# Tuning a nanobody against an acyl carrier protein

The target is an acyl carrier protein from Pseudomonadota: MKAEQSEVVKIIHDANTQIDFDKLSPEIYLRDIGADSLDMMTILLGLQDKYGIEIPDEAVEKLNSVAAICDFINNT

The starting binder is a 122-residue nanobody: QVQLQESGGGLVQAGGSLRLSCAASGNTRGILTKGWYRQAPGKEREFVAGILAGLETYYADSVKGRFTISRDNAKNTVYLQMNSLKPEDTAVYYCAVSTAVPIYYPEDVDYWGQGTQVTVSS

The predicted pose of the binder on its target:
Amino acid sequence: MKAEQSEVVKIIHDANTQIDFDKLSPEIYLRDIGADSLDMMTILLGLQDKYGIEIPDEAVEKLNSVAAICDFINNT
Amino acid sequence: QVQLQESGGGLVQAGGSLRLSCAASGNTRGILTKGWYRQAPGKEREFVAGILAGLETYYADSVKGRFTISRDNAKNTVYLQMNSLKPEDTAVYYCAVSTAVPIYYPEDVDYWGQGTQVTVSS
């Protein structure tokens, strides 16, 4: 499975359209641009559904940016 | 609630260059894609270039390698650098922003600028 950044950004946008996407870069922490804990949970569920994967609890802390999410999905 | 103002259009000889700017004001939170369309006389608006947040850029085949989209977040401004201009690039250029990904079609656009004329003489 190879995740495209645009697919991941769409999942993030679906979780909260008020995130500051003007500041989004591949490495920026999503919490630093307006994602809260509910948004992060919604994003993780969307990733599991989109890619057919299960994200273990210990991996959740690493999924803090678009690049980190893509790297995780592409190495699973 | 978003206002878009284009600038940088004008008359240029074939082979020349222009840089278009689009300044955004108002509430731009939630905008995901920014880009440019153009409309030549007697034709429909067509997609030119887009940028997804600060991530990916997209180009129409007719402008790839000649046009470059970029942005300056501190100024809420997106740019279109147009090089190697041809007479067929003559059109009104519109700034466009959207919550959609990608913005290949006009119906995906949420806000339009008023347009800036680009005329390329042979």
């Amino acid at each position: 499975m190879k995740a495209e950044q645009s697919e991941v950004v769409k999942i993030i946008h679906d979780a909260n359209t008020q995130i500051d996407f003007d500041k989004l870069s591949p490495e920026i922490y999503l919490r630093d641009i307006g994602a809260d804990s509910l948004d992060m949970m919604t994003i993780l569920l969307g990733l599991q559904d989109k890619y057919g994967i299960e994200i273990p609890d210990e991996a959740v802390e690493k999924l803090n940016s678009v690049a980190a999410i893509c790297d995780f999905i592409n190495n699973t | 609630q978003v206002q878009l103002q284009e600038s940088g259009g004008g008359l240029v000889q074939a082979g020349g260059s222009l840089r278009l700017s689009c300044a955004a004001s108002g509430n731009t939170r939630g905008i995901l894609t920014k880009g440019w369309y153009r409309q030549a006389p007697g034709k429909e608006r067509e997609f030119v270039a887009g940028i997804l947040a600060g991530l990916e850029t997209y180009y129409a085949d007719s402008v790839k390698g000649r046009f470059t989209i970029s942005r300056d977040n501190a100024k809420n401004t997106v740019y279109l650098q147009m090089n190697s201009l041809k007479p067929e690039d003559t059109a009104v250029y519109y700034c466009a922003v959207s919550t959609a990904v990608p913005i290949y079609y006009p119906e995906d656009v949420d806000y339009w600028g008023q347009g800036t004329q680009v005329t390329v003489s042979s």

Numbering runs sequentially along each chain, without an antibody scheme. The site on the target combines a helical face (Q5, S6, V9, K10, H13) with a loop from T17 to P26, where acidic D22 sits near hydrophobic F21 and L24. The nanobody meets it mainly through CDR1 and CDR2.

All structures here are computed, and every binding change reflects a model's assessment of the interface rather than a measurement. Mutations are always in the binder, and each mutant is built on the baseline, the best design so far. Only improvements are carried forward.

## K34R+L55I

In CDR1, K34 forms a salt bridge with target D22. In CDR2, L55 rests against target V9, L24, S25 and P26. Is this pair positive, negative or null for predicted affinity?

Result: Positive, most likely, making this the baseline. R34 keeps the bridge, while I55 also reaches target Q5 and V66, although framework R71 loses its hydrogen bond to the D22 backbone. Branched isoleucine may fill this largely hydrophobic patch better, but either mutation could be responsible.

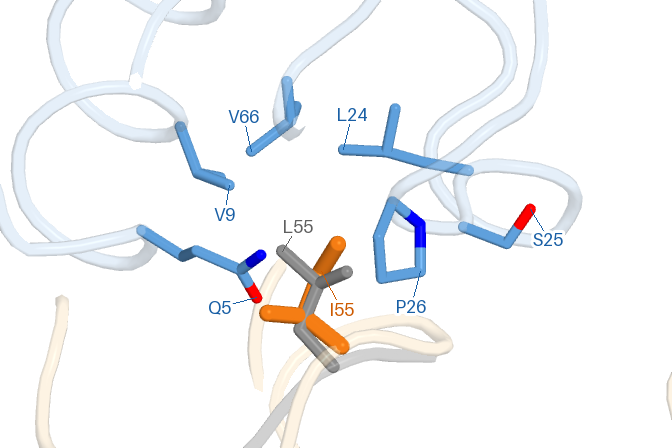
L55I beside target Q5, V9, L24, S25, P26 and V66, with the old side chain gray, the new one orange and target residues blue. The close-ups each come from a single predicted structure, whose polar contacts are dashed; a bond that most other predictions lack is treated as absent in the text.

## I55L+E56D

I55 sits in that patch, and its neighbor E56 grazes target S6. What does this pair do to the interaction?

Result: It is predicted to loosen it sharply, leaving no reliable pose. Leucine was workable in the starting design, so the shorter acid, or the combination, may be at fault.

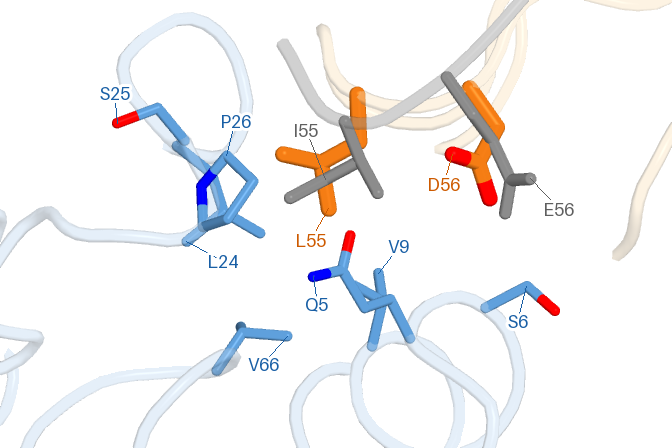
I55L+E56D near target Q5, S6, V9, L24 and P26.

## I55M

Methionine alone replaces I55 among target V9, L24 and V66. Does it undermine what the baseline does well?

Result: Yes, severely, in the prediction: the model cannot place the binder with confidence. Hydrophobicity is apparently not enough, and a long, flexible chain may fit poorly here.

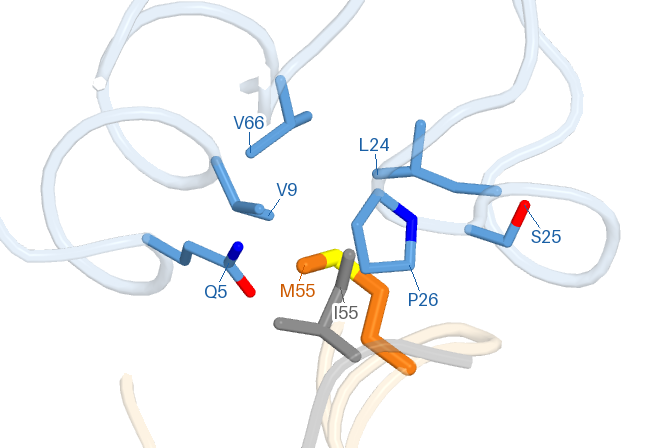
I55M beside target V9, L24, P26 and V66.

## R29T+G30H

In CDR1, R29 hydrogen-bonds to the target's Q18 backbone and lies along Q18 and D20. The G30 backbone bonds to target H13. Is binding worse or better?

Result: Worse, as modelled. H30 keeps the H13 bond and R71 regains its D22 bond, but T29 only brushes target I19 and F21. Losing arginine's reach is a plausible cost.

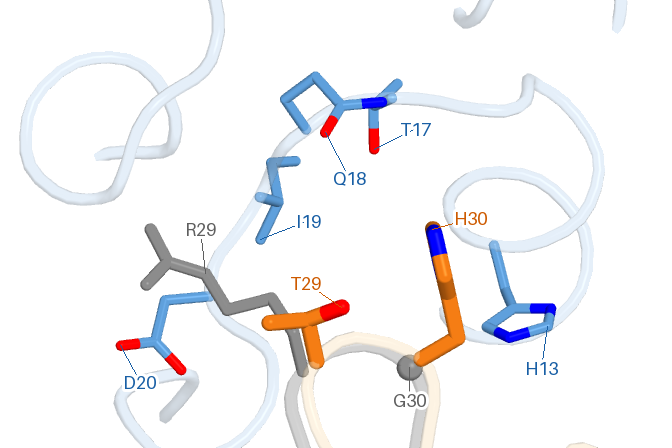
R29T+G30H near target H13, T17, Q18, I19 and D20.

## R34Y+I55Y

Tyrosines replace R34, the partner of target D22, and I55, beside target V9 and L24. How does this rate for affinity?

Result: Strongly negative, most likely, with no credible docking. Tyrosine cannot form the salt bridge, and its ring may also crowd the patch.

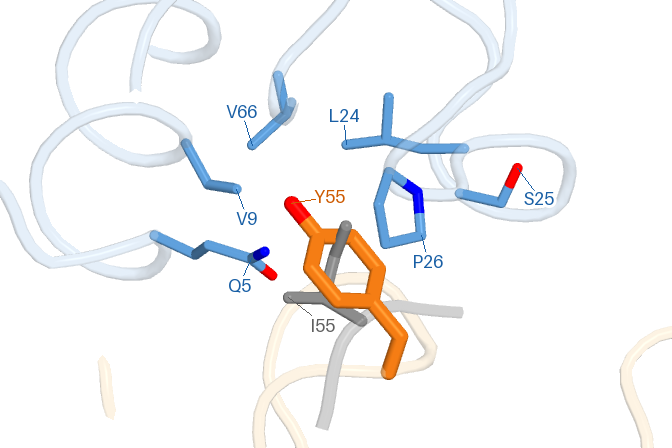
I55Y beside target V9, L24, P26 and V66.

## A53F+E56S

In CDR2, A53 touches target L24, while E56 skims target S6. What happens to the interaction?

Result: It is expected to loosen greatly, and the pose becomes uncertain. Phenylalanine may be too large for alanine's space, though E56S could contribute.

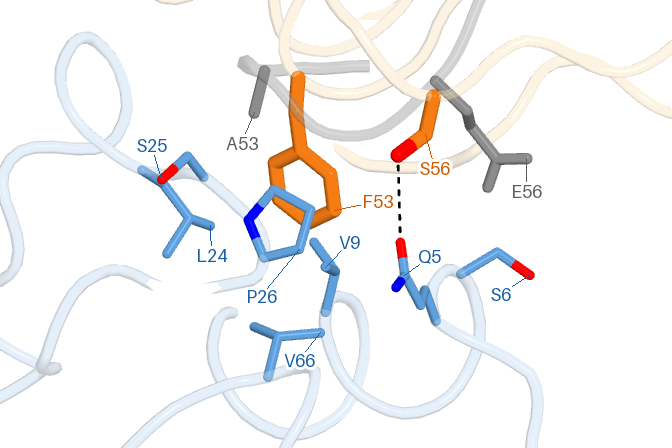
A53F+E56S near target S6, V9 and L24.

## G54Y

G54 in CDR2 makes a backbone-to-backbone hydrogen bond with target L24. Does tyrosine here undermine the baseline?

Result: Yes, predicted binding falls. Y54 keeps that bond and adds contact with target K23, L24 and S25, so the contacts do not explain the loss. Perhaps the bulky ring strains the loop.

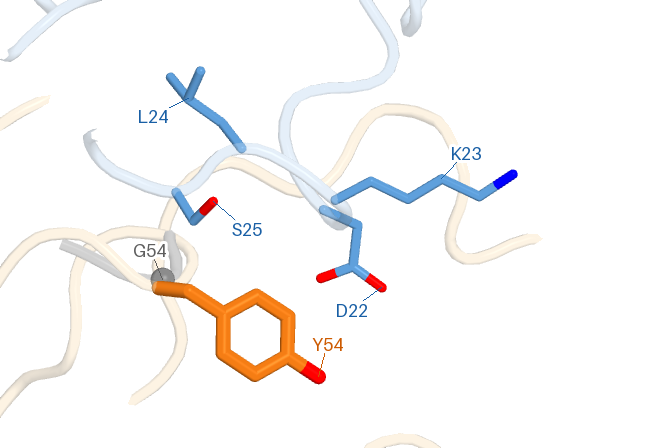
G54Y beside target D22, K23, L24 and S25.

## G54A+I55F

Both positions meet target L24, G54 through its backbone and I55 through its side chain. Is binding better or worse with larger residues?

Result: Far worse, by prediction, with no dependable pose. A ring at 55 again accompanies a large loss, suggesting limited room, but alanine's part is unresolved.

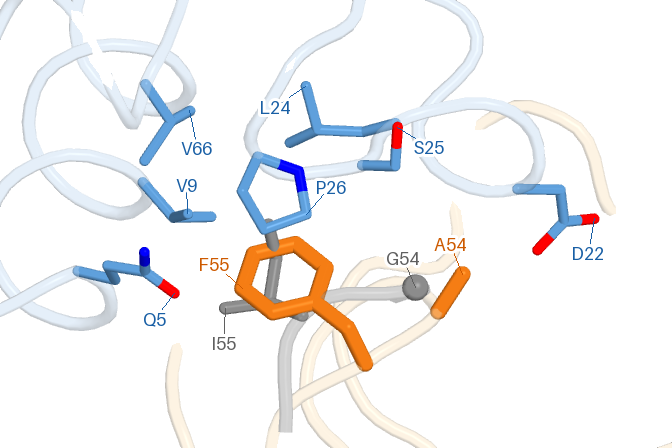
I55F+G54A near target V9, D22, L24, P26 and V66.

## A53S+G54N

Polar side chains replace A53 and G54, both in contact with target L24. Positive, negative or null?

Result: Positive, most likely, and this becomes the baseline. S53 hydrogen-bonds to the target's F21 backbone. N54 keeps the main-chain bond, adds bonds to the D22 and L24 backbones, and nestles against L24 and S25. Satisfying the target loop's exposed backbone probably outweighs binder E56 now lying near like-charged target E4.

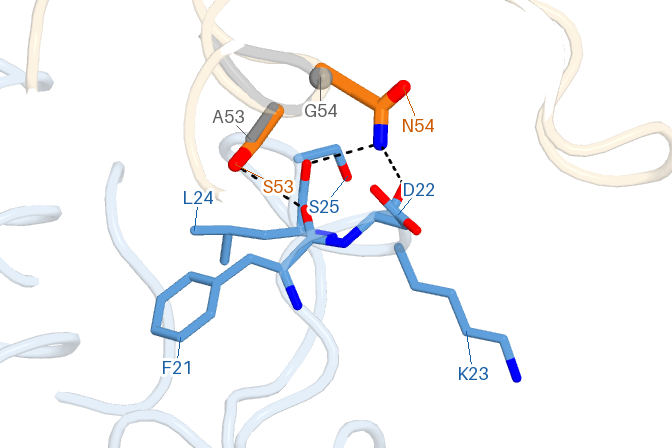
G54N+A53S beside target F21, D22, L24 and S25.

## N54D+T99N

N54 bonds to the target's D22 and L24 backbones, and T99 in CDR3 leans on target H13. What does this pair do to the interaction?

Result: It loosens it, the model predicts. N99 still meets H13, but D54 retains only the main-chain bond and S25 contact. Aspartate lacks asparagine's amide donor and brings negative charge near D22, a likely explanation.

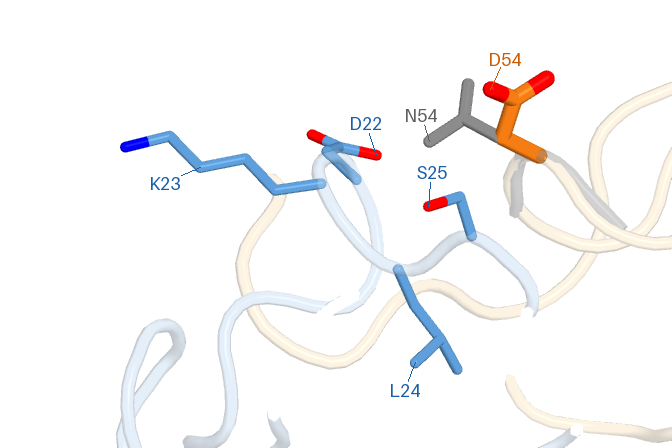
N54D beside target D22, K23, L24 and S25.

## R29Y+I55G

R29 engages target Q18 and D20, while I55 covers the patch around target V9. Does replacing both undermine the baseline?

Result: Yes, the predicted loss is large and no convincing complex emerges. Glycine presumably leaves the patch empty, while tyrosine removes the positive charge beside D20.

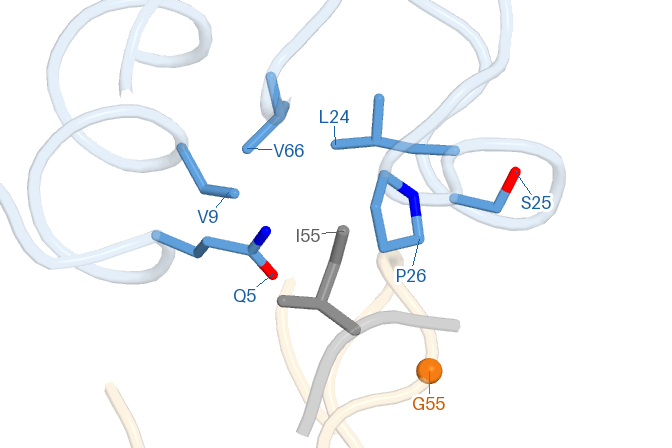
I55G laid onto the earlier design's pose, near target V9, L24, P26 and V66.

## L32V+N54I

L32 in CDR1 presses against target H13 and F21, and N54 bonds to the target loop's backbone. Worse or better?

Result: Much worse in the model, which finds no trustworthy pose. Isoleucine's side chain cannot hydrogen-bond, and valine may be too short to reach leucine's partners.

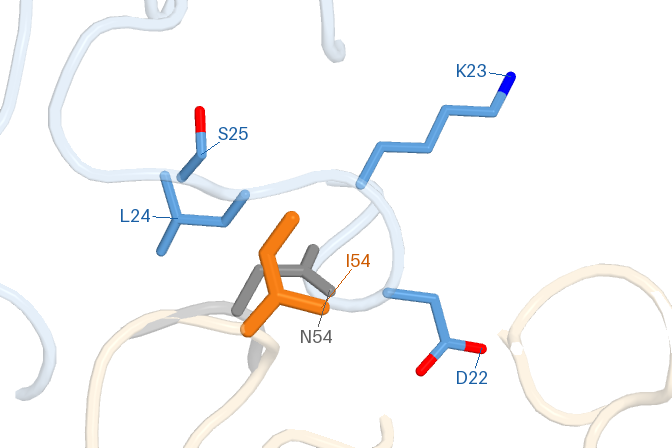
N54I beside target D22, K23, L24 and S25.

## L32I+Y58P

L32 contacts target H13 and F21, while Y58 in CDR2 only glances off target S6. How does this rate for affinity?

Result: Negative, most likely. I32 keeps leucine's partners and adds target V9, and P58 has no consistent contact. Binder R71, N73 and V101 even gain contacts, so the interface offers little explanation. Proline may distort the strand leaving CDR2.

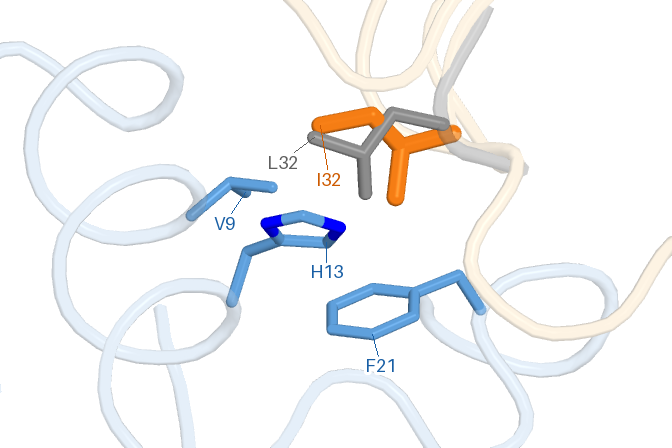
L32I beside target V9, H13 and F21.

## I31Y

I31 in CDR1 makes only faint contact with target F21 and D22. What does tyrosine do to the interaction?

Result: It tightens the predicted interaction and joins the baseline. Y31 is just as peripheral, and R29's packing with target Q18 and G30's bond to target T17 disappear. Binder E56 no longer sits close to target E4, which may help, but the contacts give no clear reason.

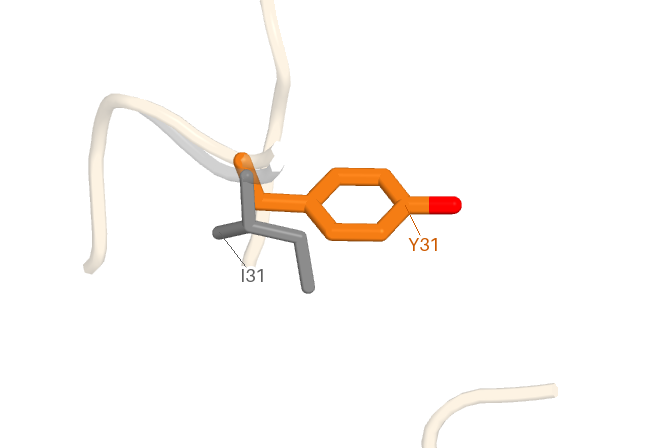
I31Y, with no target residue close enough to be drawn.

## G30S+P102E

The G30 backbone bonds to target H13, while P102 in CDR3 has no lasting target contact. Does this pair undermine the baseline?

Result: No, it is predicted to build on it, and both mutations stay. S30 keeps the bond and adds contact with target T17, while E102 remains off the interface. Serine is the more visible candidate, but an indirect effect of E102 is possible.

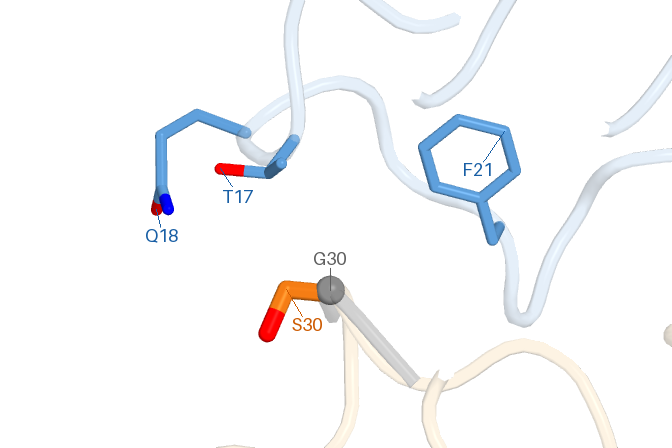
G30S near target T17, Q18 and F21.

## S30V+N54S

S30 meets target H13 and T17, and N54 bonds to the target's D22 and L24 backbones. Is binding worse or better?

Result: Far worse, as computed. V30 preserves serine's contacts, but S54 keeps only the main-chain bond and S25 contact. Binder L52 also loses target V9, and I55 loses target V66. Serine may be too short to hold CDR2 in place.

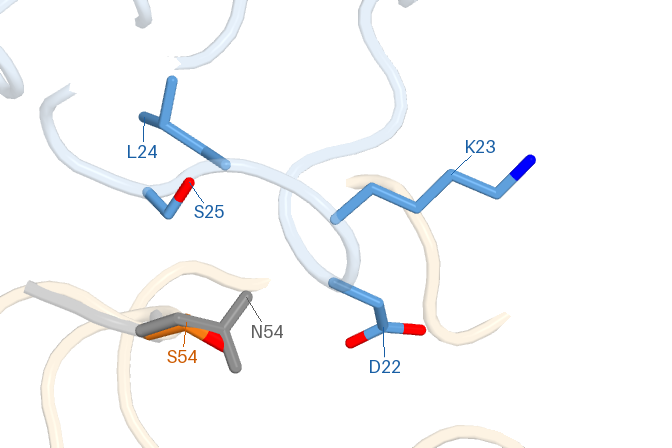
N54S beside target D22, K23, L24 and S25.

## R29I+Y31R

R29 bonds to the target's Q18 and F21 backbones and lies against D20, while Y31 just reaches target F21. Positive, negative or null?

Result: Strongly negative, most likely, with the binder's placement left uncertain. Isoleucine offers no side-chain hydrogen bond, and the swap also removes the helpful tyrosine, so both may matter.

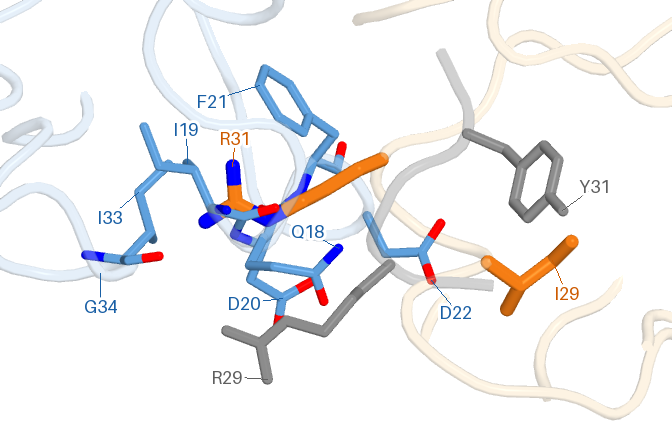
R29I+Y31R laid onto the earlier design's pose, near target Q18, D20, F21 and D22.

## R29K+I55L

These conservative swaps replace R29, bonded to the target's Q18 backbone, and I55, whose reach includes target Q5 and V66. What do they do to the interaction?

Result: They loosen it, in the prediction. K29 lies along Q18 and D20 and keeps the F21 backbone bond, but loses the Q18 bond. L55 misses Q5 and V66, and S30 loses target T17. Exact shape seems to matter beyond charge or hydrophobicity.

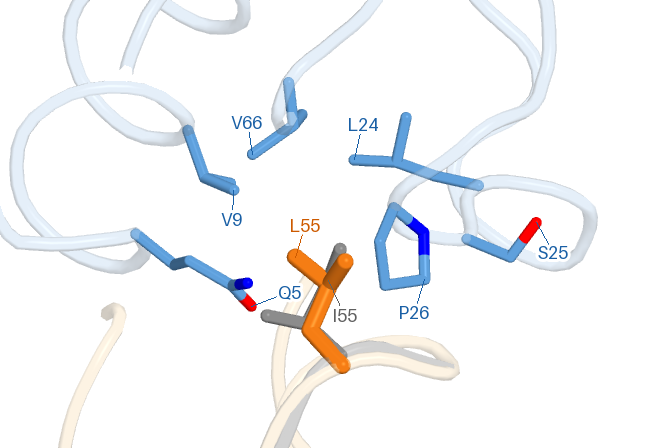
I55L beside target Q5, V9, L24, P26 and V66.

## What this target wants

The best design carries G30S+I31Y+K34R+A53S+G54N+L55I+P102E: QVQLQESGGGLVQAGGSLRLSCAASGNTRSYLTRGWYRQAPGKEREFVAGILSNIETYYADSVKGRFTISRDNAKNTVYLQMNSLKPEDTAVYYCAVSTAVEIYYPEDVDYWGQGTQVTVSS

Its modelled interface is confident, and its predicted binding is far better than the start's.

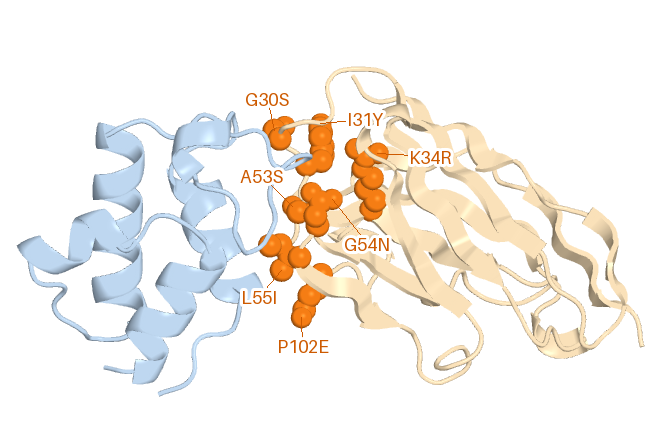
The final complex, with the target pale blue, the binder pale orange and side chains changed from the start as orange spheres.

The predictions favor a compact CDR2 with precise chemistry: serine at 53 and asparagine at 54 to bond with the target loop's backbone, and isoleucine at 55 to fill the patch around target V9, L24 and V66.

In CDR1 they favor arginine at 29 to reach target Q18, serine at 30 beside T17, leucine at 32 against V9, H13 and F21, and tyrosine at 31, whose benefit remains unexplained. Target D22 draws positive and polar partners: salt bridges from binder R34 and R71, and hydrogen bonds from T28 and N73. CDR3 adds T99 against target H13 and V101 against target K10.

The predictions argue against aromatic rings at 53 to 55, methionine or glycine at 55, and giving up R29 or N54. Most of those changes came in pairs, so the firmest individual warnings are G54Y and I55M.